The target was a HIT domain-containing protein.

Target sequence: MFYILFCYYIKMNTLPNPIEGSLIFENKYLYVCLANFPITKGHSVVVWKEDVTDIHLLKRIEYEHLMDVVDQARNAILSTLGVEKVYLIYMDEVKHVHWHLVPRYDEEGFNVLTHNPKPLLDVSLAKDIIKHWKYLS

Starting binder sequence: MSFAEFRNSPKYAAALERFFAFAEELGVAPDDVAVMSVERFTGDDGREYYQLLALIPATPERSAALHALGRVVDETEDVISFDGVPVRDD

Predicted starting complex, target first:
Amino acid sequence: MFYILFCYYIKMNTLPNPIEGSLIFENKYLYVCLANFPITKGHSVVVWKEDVTDIHLLKRIEYEHLMDVVDQARNAILSTLGVEKVYLIYMDEVKHVHWHLVPRYDEEGFNVLTHNPKPLLDVSLAKDIIKHWKYLS
Amino acid sequence: MSFAEFRNSPKYAAALERFFAFAEELGVAPDDVAVMSVERFTGDDGREYYQLLALIPATPERSAALHALGRVVDETEDVISFDGVPVRDD
């Protein structure tokens, strides 16, 4: 009951503002931060700043920039955490363009769609992730 | 002012613009400038401030310029982080 209501509540709300200290990367078009309710340690989001309701509405160059940052953020997360995989999830229930980057740990029976998210407790990981950031040329 | 209010404020927008303009002088495209942290502190005057830190791709030329200005906070072979002027929280 409570988990289902919590997940339903998240789906019904607008995107929350980043928690203080959770910011990883921000430029004119987008930002990257730790998720306010991570599914796993290091769960991050890439958020398009302009209020665009679905990814197909982005101009080609905007989409390319968004996906370049998703790629860079995923690589930084891989390097920081040493996990073998980061799930890229686009499930836009909030009608605002954003990506979830969910580190996959070796856990038997893991299912990202049903795994219980928890409140973010440690923002210090944000600084670690940006220190491993490598720009695409 | 709350962090959310500050982040959505004209002061924050202006601070980002100054980072982008300065980075352009160093040959860094706006897409490659990142704000990596926003930290709150109390100044010696008892007032609240926000310190923004920015990140850019490292080159020897950029490193030399930022060190000459005394603005380097941290540095790796790939990236340089540097600070801006603290922004007052009022």
């Amino acid at each position: 009951m409570f988990y289902i209501l919590f997940c339903y509540y998240i789906k019904m709300n607008t995107l929350p503002n980043p928690i203080e200290g959770s910011l990883i990367f921000e430029n004119k078009y987008l930002y990257v931060c730790l998720a306010n309710f991570p599914i796993t340690k290091g769960h991050s989001v890439v958020v398009w700043k302009e209020d665009v309701t679905d990814i197909h509405l982005l101009k080609r160059i905007e989409y390319e920039h968004l996906m370049d940052v998703v790629d860079q953020a995923r690589n930084a997360i891989l390097s920081t955490l040493g996990v073998e995989k980061v799930y890229l999830i686009y499930m836009d229930e909030v009608k605002h363009v954003h990506w979830h980057l969910v580190p996959r740990y070796d856990e038997e029976g893991f299912n990202v769609l049903t795994h219980n998210p928890k409140p973010l407790l440690d923002v210090s990981l944000a600084k670690d992730i940006i220190k491993h950031w490598k720009y695409l040329s | 002012m709350s962090f959310a209010e500050f982040r959505n404020s004209p002061k924050y927008a202006a601070a980002l613009e100054r980072f982008f303009a300065f980075a352009e002088e160093l040959g860094v495209a706006p897409d490659d400038v990142a704000v990596m942290s926003v930290e709150r502190f109390t100044g010696d005057d008892g007032r609240e401030y926000y310190q923004l830190l920015a990140l850019i791709p490292a080159t020897p030329e950029r490193s030399a310029a930022l060190h000459a200005l005394g603005r380097v906070v941290d540095e790796t072979e790939d990236v340089i982080s540097f600070d801006g002027v603290p922004v007052r929280d009022d």

Every effect described here rests on how a structure prediction model scored the interface, so structures and outcomes alike were computed rather than measured.

## Design 1: D31L

The binder loop mutation D31L left predicted affinity essentially unchanged. D31 had rested against target H65 and made a backbone hydrogen bond to target N27. Leucine kept the H65 contact and added packing on target Y29, but the hydrogen bond was lost. The exchange appeared to be about even, and the starting design remained the incumbent.

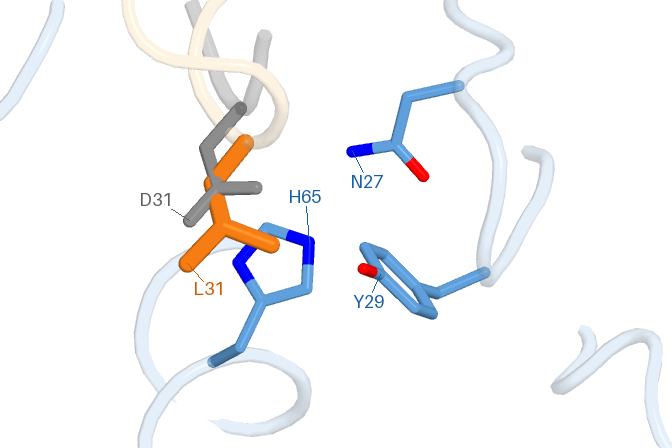
D31L beside target N27, Y29 and H65, with the old side chain in gray, the new one in orange and target residues in blue. The close-ups each come from a single predicted structure, whose polar contacts are dashed; a bond that most other predictions lack is treated as absent in the text.

## Design 2: F20H

With F20H, in the binder's second helix, predicted affinity decreased sharply. F20 had packed against target N27 and K28, whereas the histidine variant could not be placed on the target with confidence. A smaller, more polar ring probably made a poor substitute for the broad face of phenylalanine. F20 was retained.

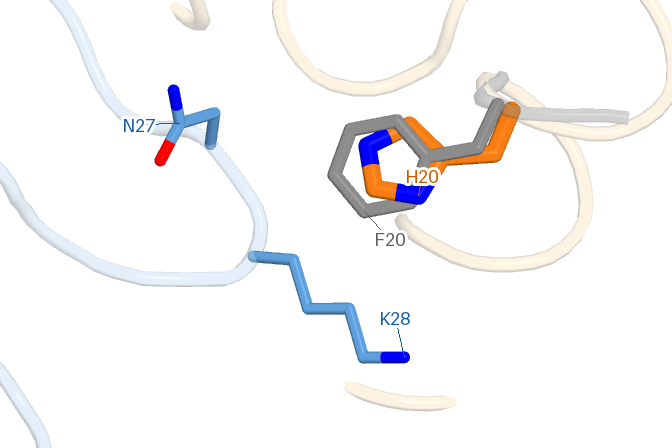
F20H laid onto the incumbent's pose, near target N27 and K28.

## Design 3: P57A and V79L

Pairing P57A in the binder's second strand with V79L in its fourth gave a design far inferior by the score. Both original residues had packed on target Y135, and no reliable pose emerged once they were replaced. Shrinking one while enlarging the other may have spoiled a shared seat for the tyrosine ring, though neither mutation was tested alone. Both were dropped.

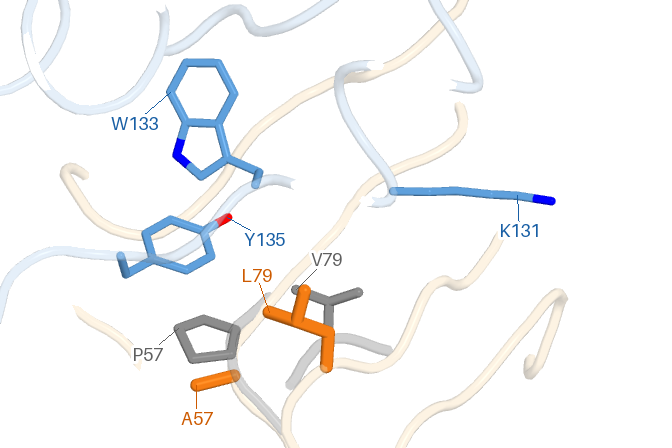
P57A and V79L superimposed on the incumbent's pose, with target K131, W133 and Y135.

## Design 4: L55R

Predicted affinity increased with L55R, in the binder's second strand. Leucine had packed on target I130 and made a backbone hydrogen bond to target Y135; arginine instead hydrogen-bonded to the backbone of I130. A longer side chain may have suited this edge of the site, although the gain need not have come from the new bond itself. This design became the incumbent.

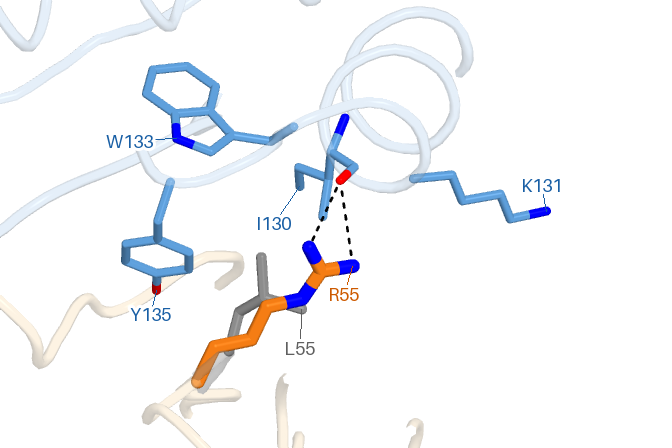
L55R among target I130, K131, W133 and Y135.

## Design 5: F3Y and D31E

The combination of F3Y, in the binder's first helix, and the loop mutation D31E was superior by the score. Y3 kept the packing on target I19 and E20 but not on P18. In the incumbent, D31 had touched only target H65, while E31 also packed on target Y29 and restored the backbone hydrogen bond to target N27.

Elsewhere, binder P30 came against target K28, and binder R7 lost its contact with target Y31. The closer fit of the loop may have helped, but so may the tyrosine, and the credit could not be divided. Both mutations were carried forward.

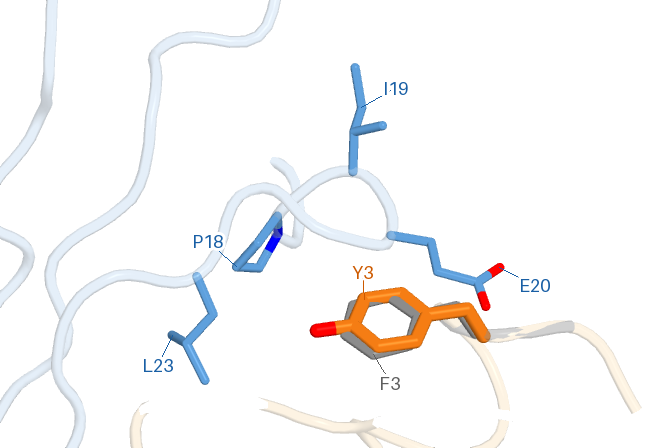
F3Y next to target P18, I19, E20 and L23.

## Design 6: Y3V and Y12F

Y3V and Y12F, in the binder's first two helices, together caused a large decrease in predicted affinity. Y3 had covered target I19 and E20, and Y12 had both packed on and hydrogen-bonded to target E26. The variant had no dependable placement. Valine offered less surface and phenylalanine lacked the hydroxyl, so either loss could have been responsible. The incumbent kept both tyrosines.

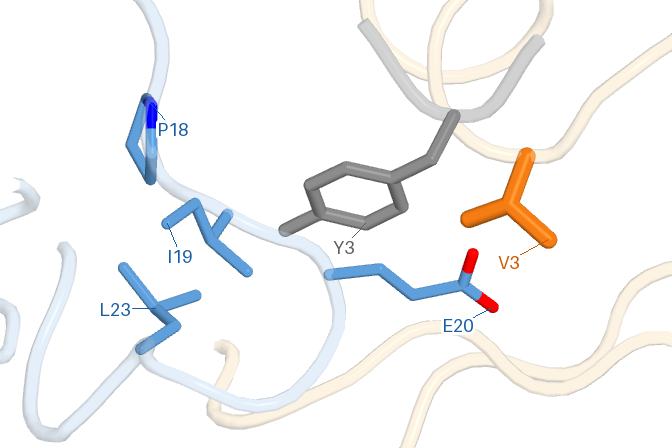
Y3V with target P18, I19, E20 and L23.

## Design 7: A34Y and R40Q

A design carrying A34Y and R40Q, both in the binder's first strand, was markedly inferior by the score. A34 had packed on target F25, and tyrosine reached both F25 and target Y135. Glutamine gave up the faint contact of R40 with target E20. The added packing did not explain the decline; crowding at position 34 or loss of positive charge near E20 were possible causes. Neither mutation was kept.

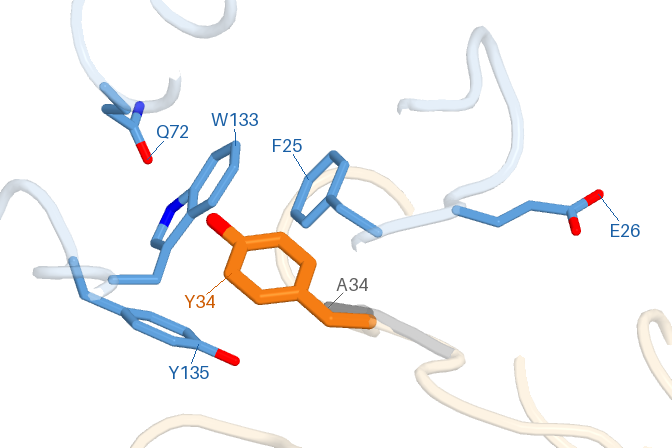
A34Y surrounded by target F25, E26, Q72, W133 and Y135.

## Design 8: L16K

Predicted affinity decreased steeply with L16K, in the binder's second helix. Leucine had only grazed target E26 and K49. Lysine formed a salt bridge with E26 but also brought its positive charge close to K49. Binder Y12 stopped packing on E26, while binder R55 gained packing on target I130. Repulsion and disturbance around E26 probably outweighed the new salt bridge, and L16 stayed.

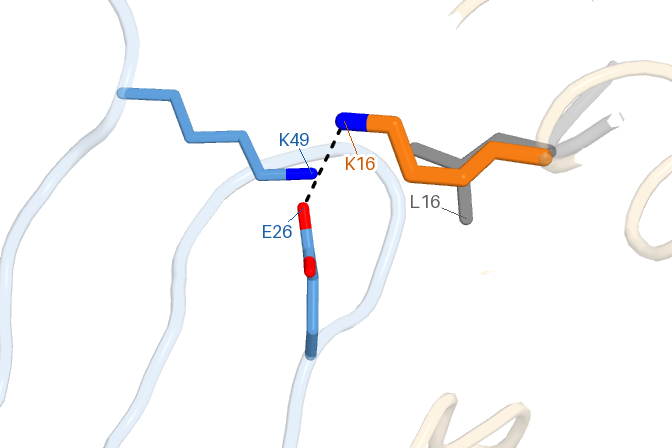
L16K near target E26 and K49.

## Design 9: Y3R and R7I

Two mutations in the binder's first helix, Y3R and R7I, made the design far inferior by the score. Y3 had lain against target I19 and E20, while R7 had packed on target P18 and formed a salt bridge with target E26. The new complex was too uncertain to show contacts. An aromatic ring and a charge pair had been removed at once, so this design alone could not separate their effects. It was set aside.

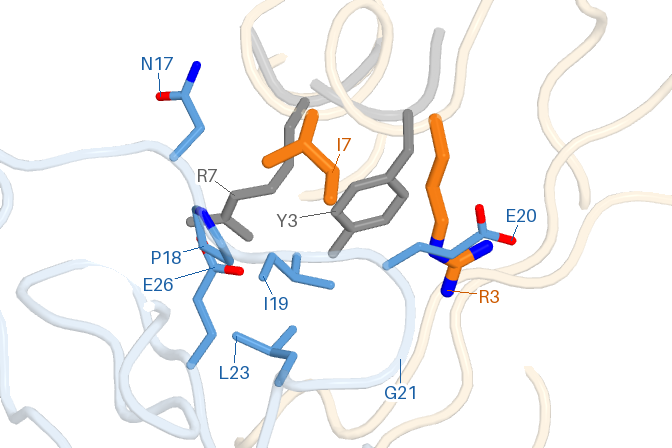
Y3R and R7I alongside target residues including P18, I19, E20 and E26.

## Design 10: R7K

The conservative mutation R7K, in the binder's first helix, decreased predicted affinity. Lysine preserved both the packing on target P18 and the salt bridge with target E26, so the contacts offered no explanation. Arginine's flat guanidinium group may have engaged the carboxylate with better geometry than a single amine could. R7 was retained.

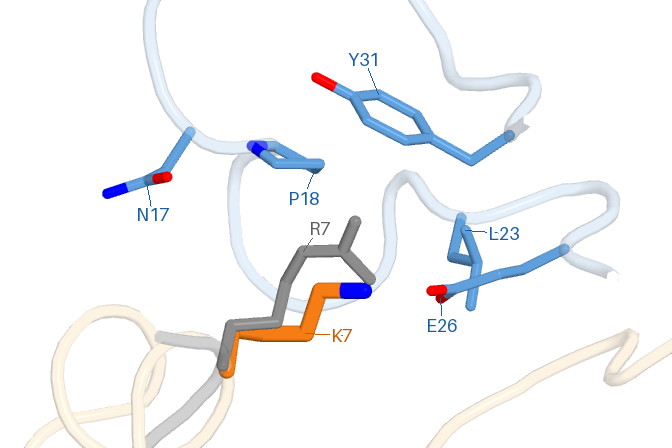
R7K with target N17, P18, L23, E26 and Y31.

## Design 11: Y3R

On its own, binder Y3R produced a large decrease in predicted affinity. The tyrosine had packed on target I19 and E20, and without it the binder again found no convincing pose. Y3R was therefore sufficient for a loss like that of design 9, although this did not clear R7I. Despite the nearby acidic E20, this target loop seemed to prefer a ring to a positive charge. The incumbent stood.

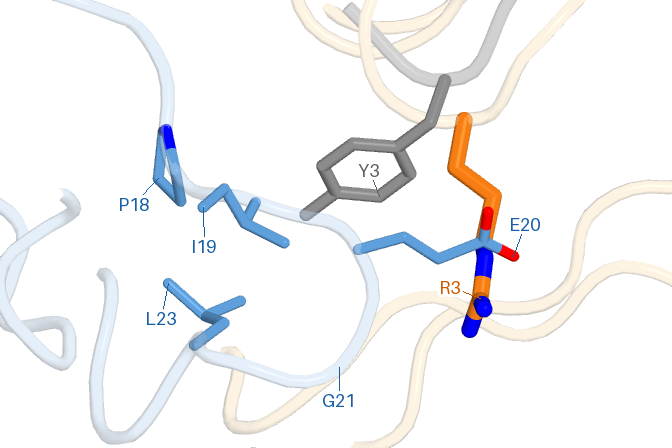
Y3R overlaid on the incumbent's pose, beside target P18, I19, E20, G21 and L23.

## Design 12: F20Y

F20Y, in the binder's second helix, was superior by the score. Tyrosine preserved the packing of phenylalanine on target N27 and K28 and added hydrogen bonds to the backbone of both. The likely advantage was that it supplied a polar group while keeping the six-membered ring, which histidine had not done. This design took over as the incumbent.

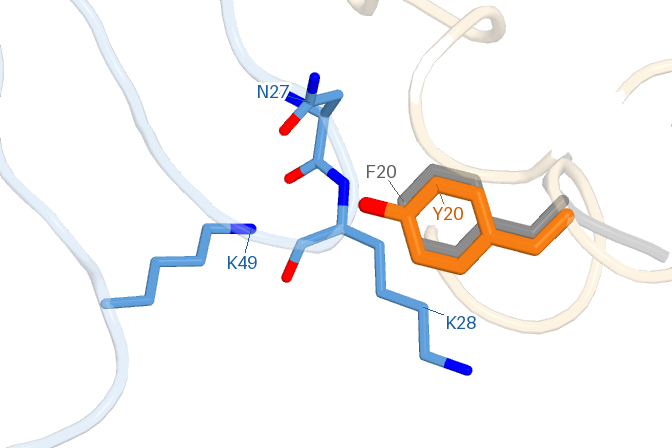
F20Y beside target N27, K28 and K49.

## Design 13: Y12K

Predicted affinity decreased greatly when Y12K was introduced into the binder's second helix. Y12 had provided packing and a hydrogen bond to target E26, and the lysine variant could not be positioned reliably. Lysine could in principle have paired with that glutamate, but a flexible charged chain apparently did not replace a rigid ring and its hydroxyl. The mutation was discarded.

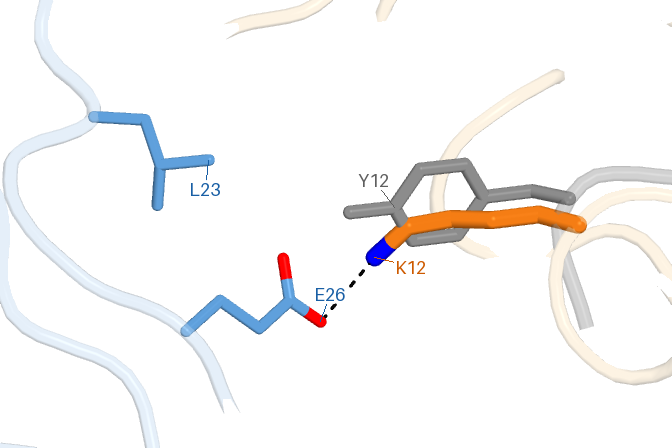
Y12K near target L23 and E26.

## Design 14: D32N and V38I

The binder loop mutation D32N, joined by V38I in the first strand, proved inferior by the score. N32 held the backbone hydrogen bond to target Y135 but no longer packed on it, and I38 lost valine's slight contact with target L23. Binder P30 also came away from target K28. These small packing losses may have added up, but neither mutation could be singled out, and neither was carried forward.

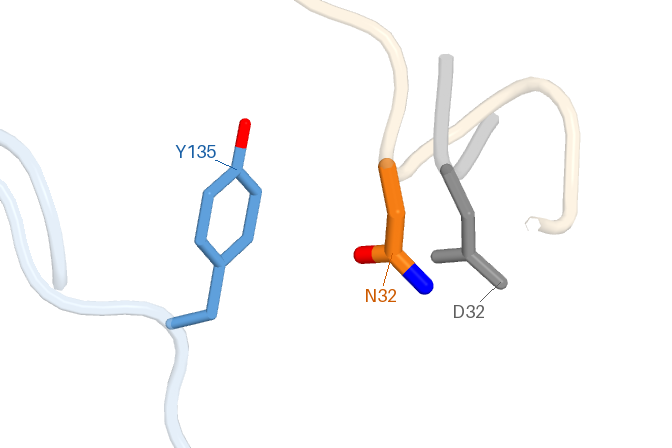
D32N next to target Y135.

## Design 15: R55W

R55W, in the binder's second strand, was about level with the incumbent by the score. By this stage R55 only brushed target I130, W133 and Y135, whereas tryptophan packed on W133. The tie suggested that this position accepted large side chains of quite different chemistry and did not depend on a positive charge. Arginine stayed in place.

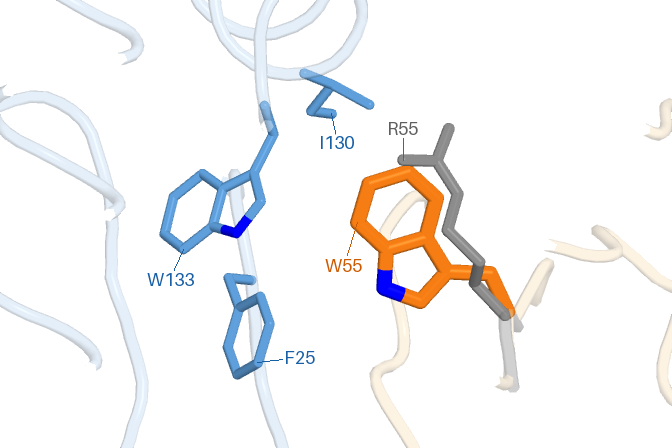
R55W with target F25, I130 and W133.

## Design 16: Y3E and E39W

A severe decrease in predicted affinity followed Y3E in the binder's first helix and E39W in its first strand. Y3 had packed on target I19 and E20, and E39 had formed a salt bridge with target K127. No trustworthy pose remained. Loss of the ring at position 3 fitted the earlier pattern, and glutamate might also have repelled E20, but the share due to E39W was unknown. Both were rejected.

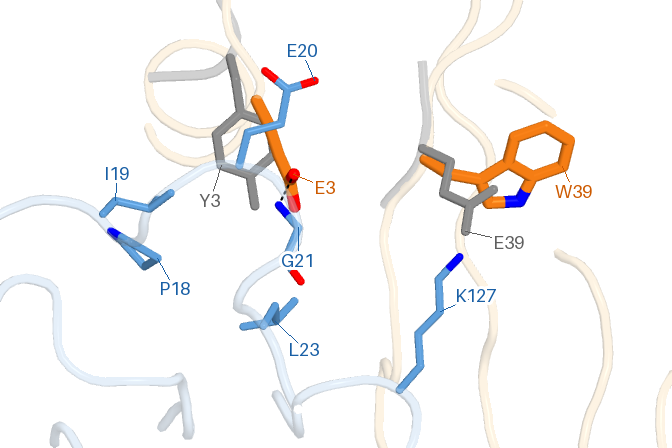
Y3E and E39W with target residues including I19, E20 and K127.

## Design 17: E31S

Predicted affinity held steady with the binder loop mutation E31S. Serine reproduced glutamate's backbone hydrogen bond to target N27 and its packing on target Y29 and H65. Neither length nor charge seemed important here, in keeping with D31L. This hinted that F3Y had mattered more in design 5, without isolating its effect. The incumbent kept E31.

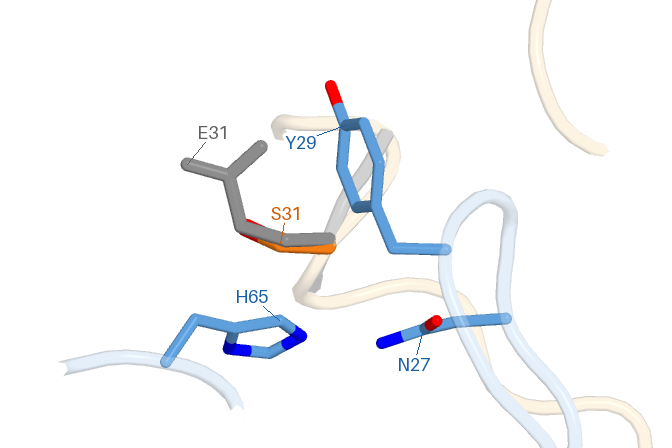
E31S beside target N27, Y29 and H65.

## Design 18: Y50W

With Y50W, in the binder's second strand, predicted affinity increased. Tyrosine had made no consistent contact with the target, and tryptophan only just reached target E20. So slight a contact hardly explained the gain; the larger ring may instead have supported neighboring binder side chains. W50 became part of the incumbent.

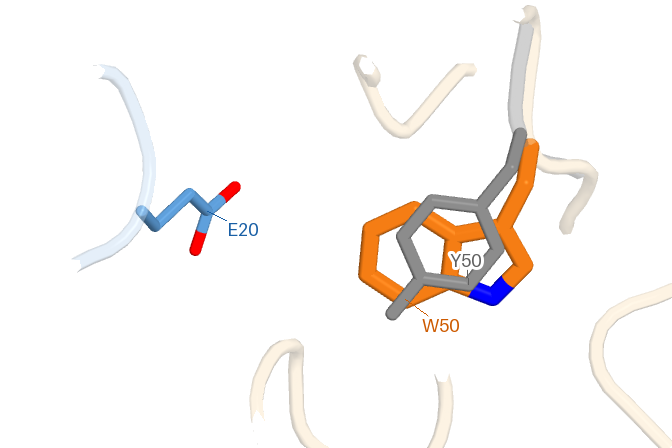
Y50W near target E20.

## Design 19: V33A and E48T

V33A in a binder loop and E48T in the second strand together gave a design superior by the score. V33 had lightly touched target N27 and E26, and alanine did the same while also skimming target K28. Position 48 had no stable target contact before or after. Elsewhere, binder Y20 gained a hydrogen bond to target K49, which suggested a small resettling of the interface that could not be assigned to either mutation. Both were kept.

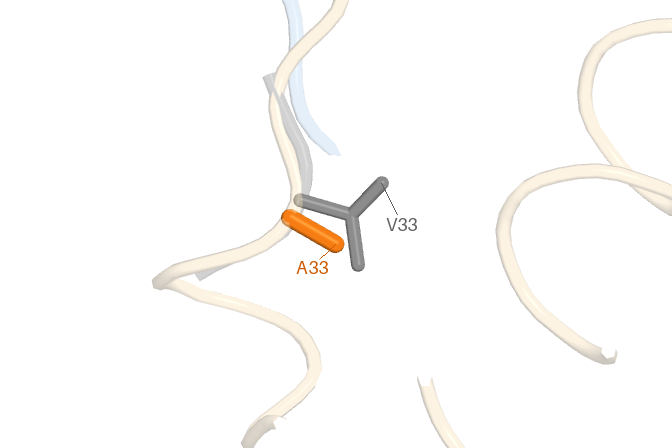
V33A, with no target residue close enough to be drawn.

## The best design

Design 19 was the best overall and was far superior to the start by the score. It carried F3Y, F20Y, D31E, V33A, E48T, Y50W and L55R, and its interface was predicted with confidence.

Final binder sequence: MSYAEFRNSPKYAAALERFYAFAEELGVAPEDAAVMSVERFTGDDGRTYWQLLARIPATPERSAALHALGRVVDETEDVISFDGVPVRDD

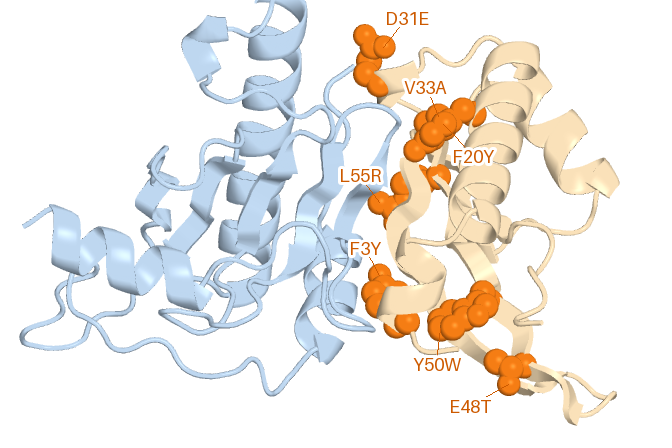
The whole final complex, with the target in pale blue, the binder in pale orange and side chains that differ from the start as orange spheres.

## What the predictions favored

The modelled interface centered on target E26, which received a salt bridge from binder R7, a hydrogen bond and packing from binder Y12, and a backbone-to-backbone hydrogen bond from binder V35. The predictions favored arginine over lysine at binder position 7 and tyrosine over lysine at 12. They also favored aromatic rings on the target's nearby loops: one at binder position 3 against P18, I19 and E20, and a tyrosine at position 20 that both packed on and hydrogen-bonded to N27 and K28.

A second patch set binder A34 and M36 against target F25, M36 also against target I130, and binder D32, R55, P57 and V79 around target Y135. Binder E39 and R40 paired with target K127 and E20, respectively. The predictions supported keeping the original residues at binder positions 32, 34, 39, 40, 57 and 79, although these were changed only in pairs. Position 55 suited a large side chain, either arginine or tryptophan, position 50 favored tryptophan over tyrosine, and position 31 was tolerant.

The binder changes to avoid, on these predictions, were removing the ring at position 3, putting histidine at 20, reshaping the residues around target Y135 at 57 and 79 together, and placing lysine at 7, 12 or 16, where even a salt bridge to target E26 did not ensure higher predicted affinity.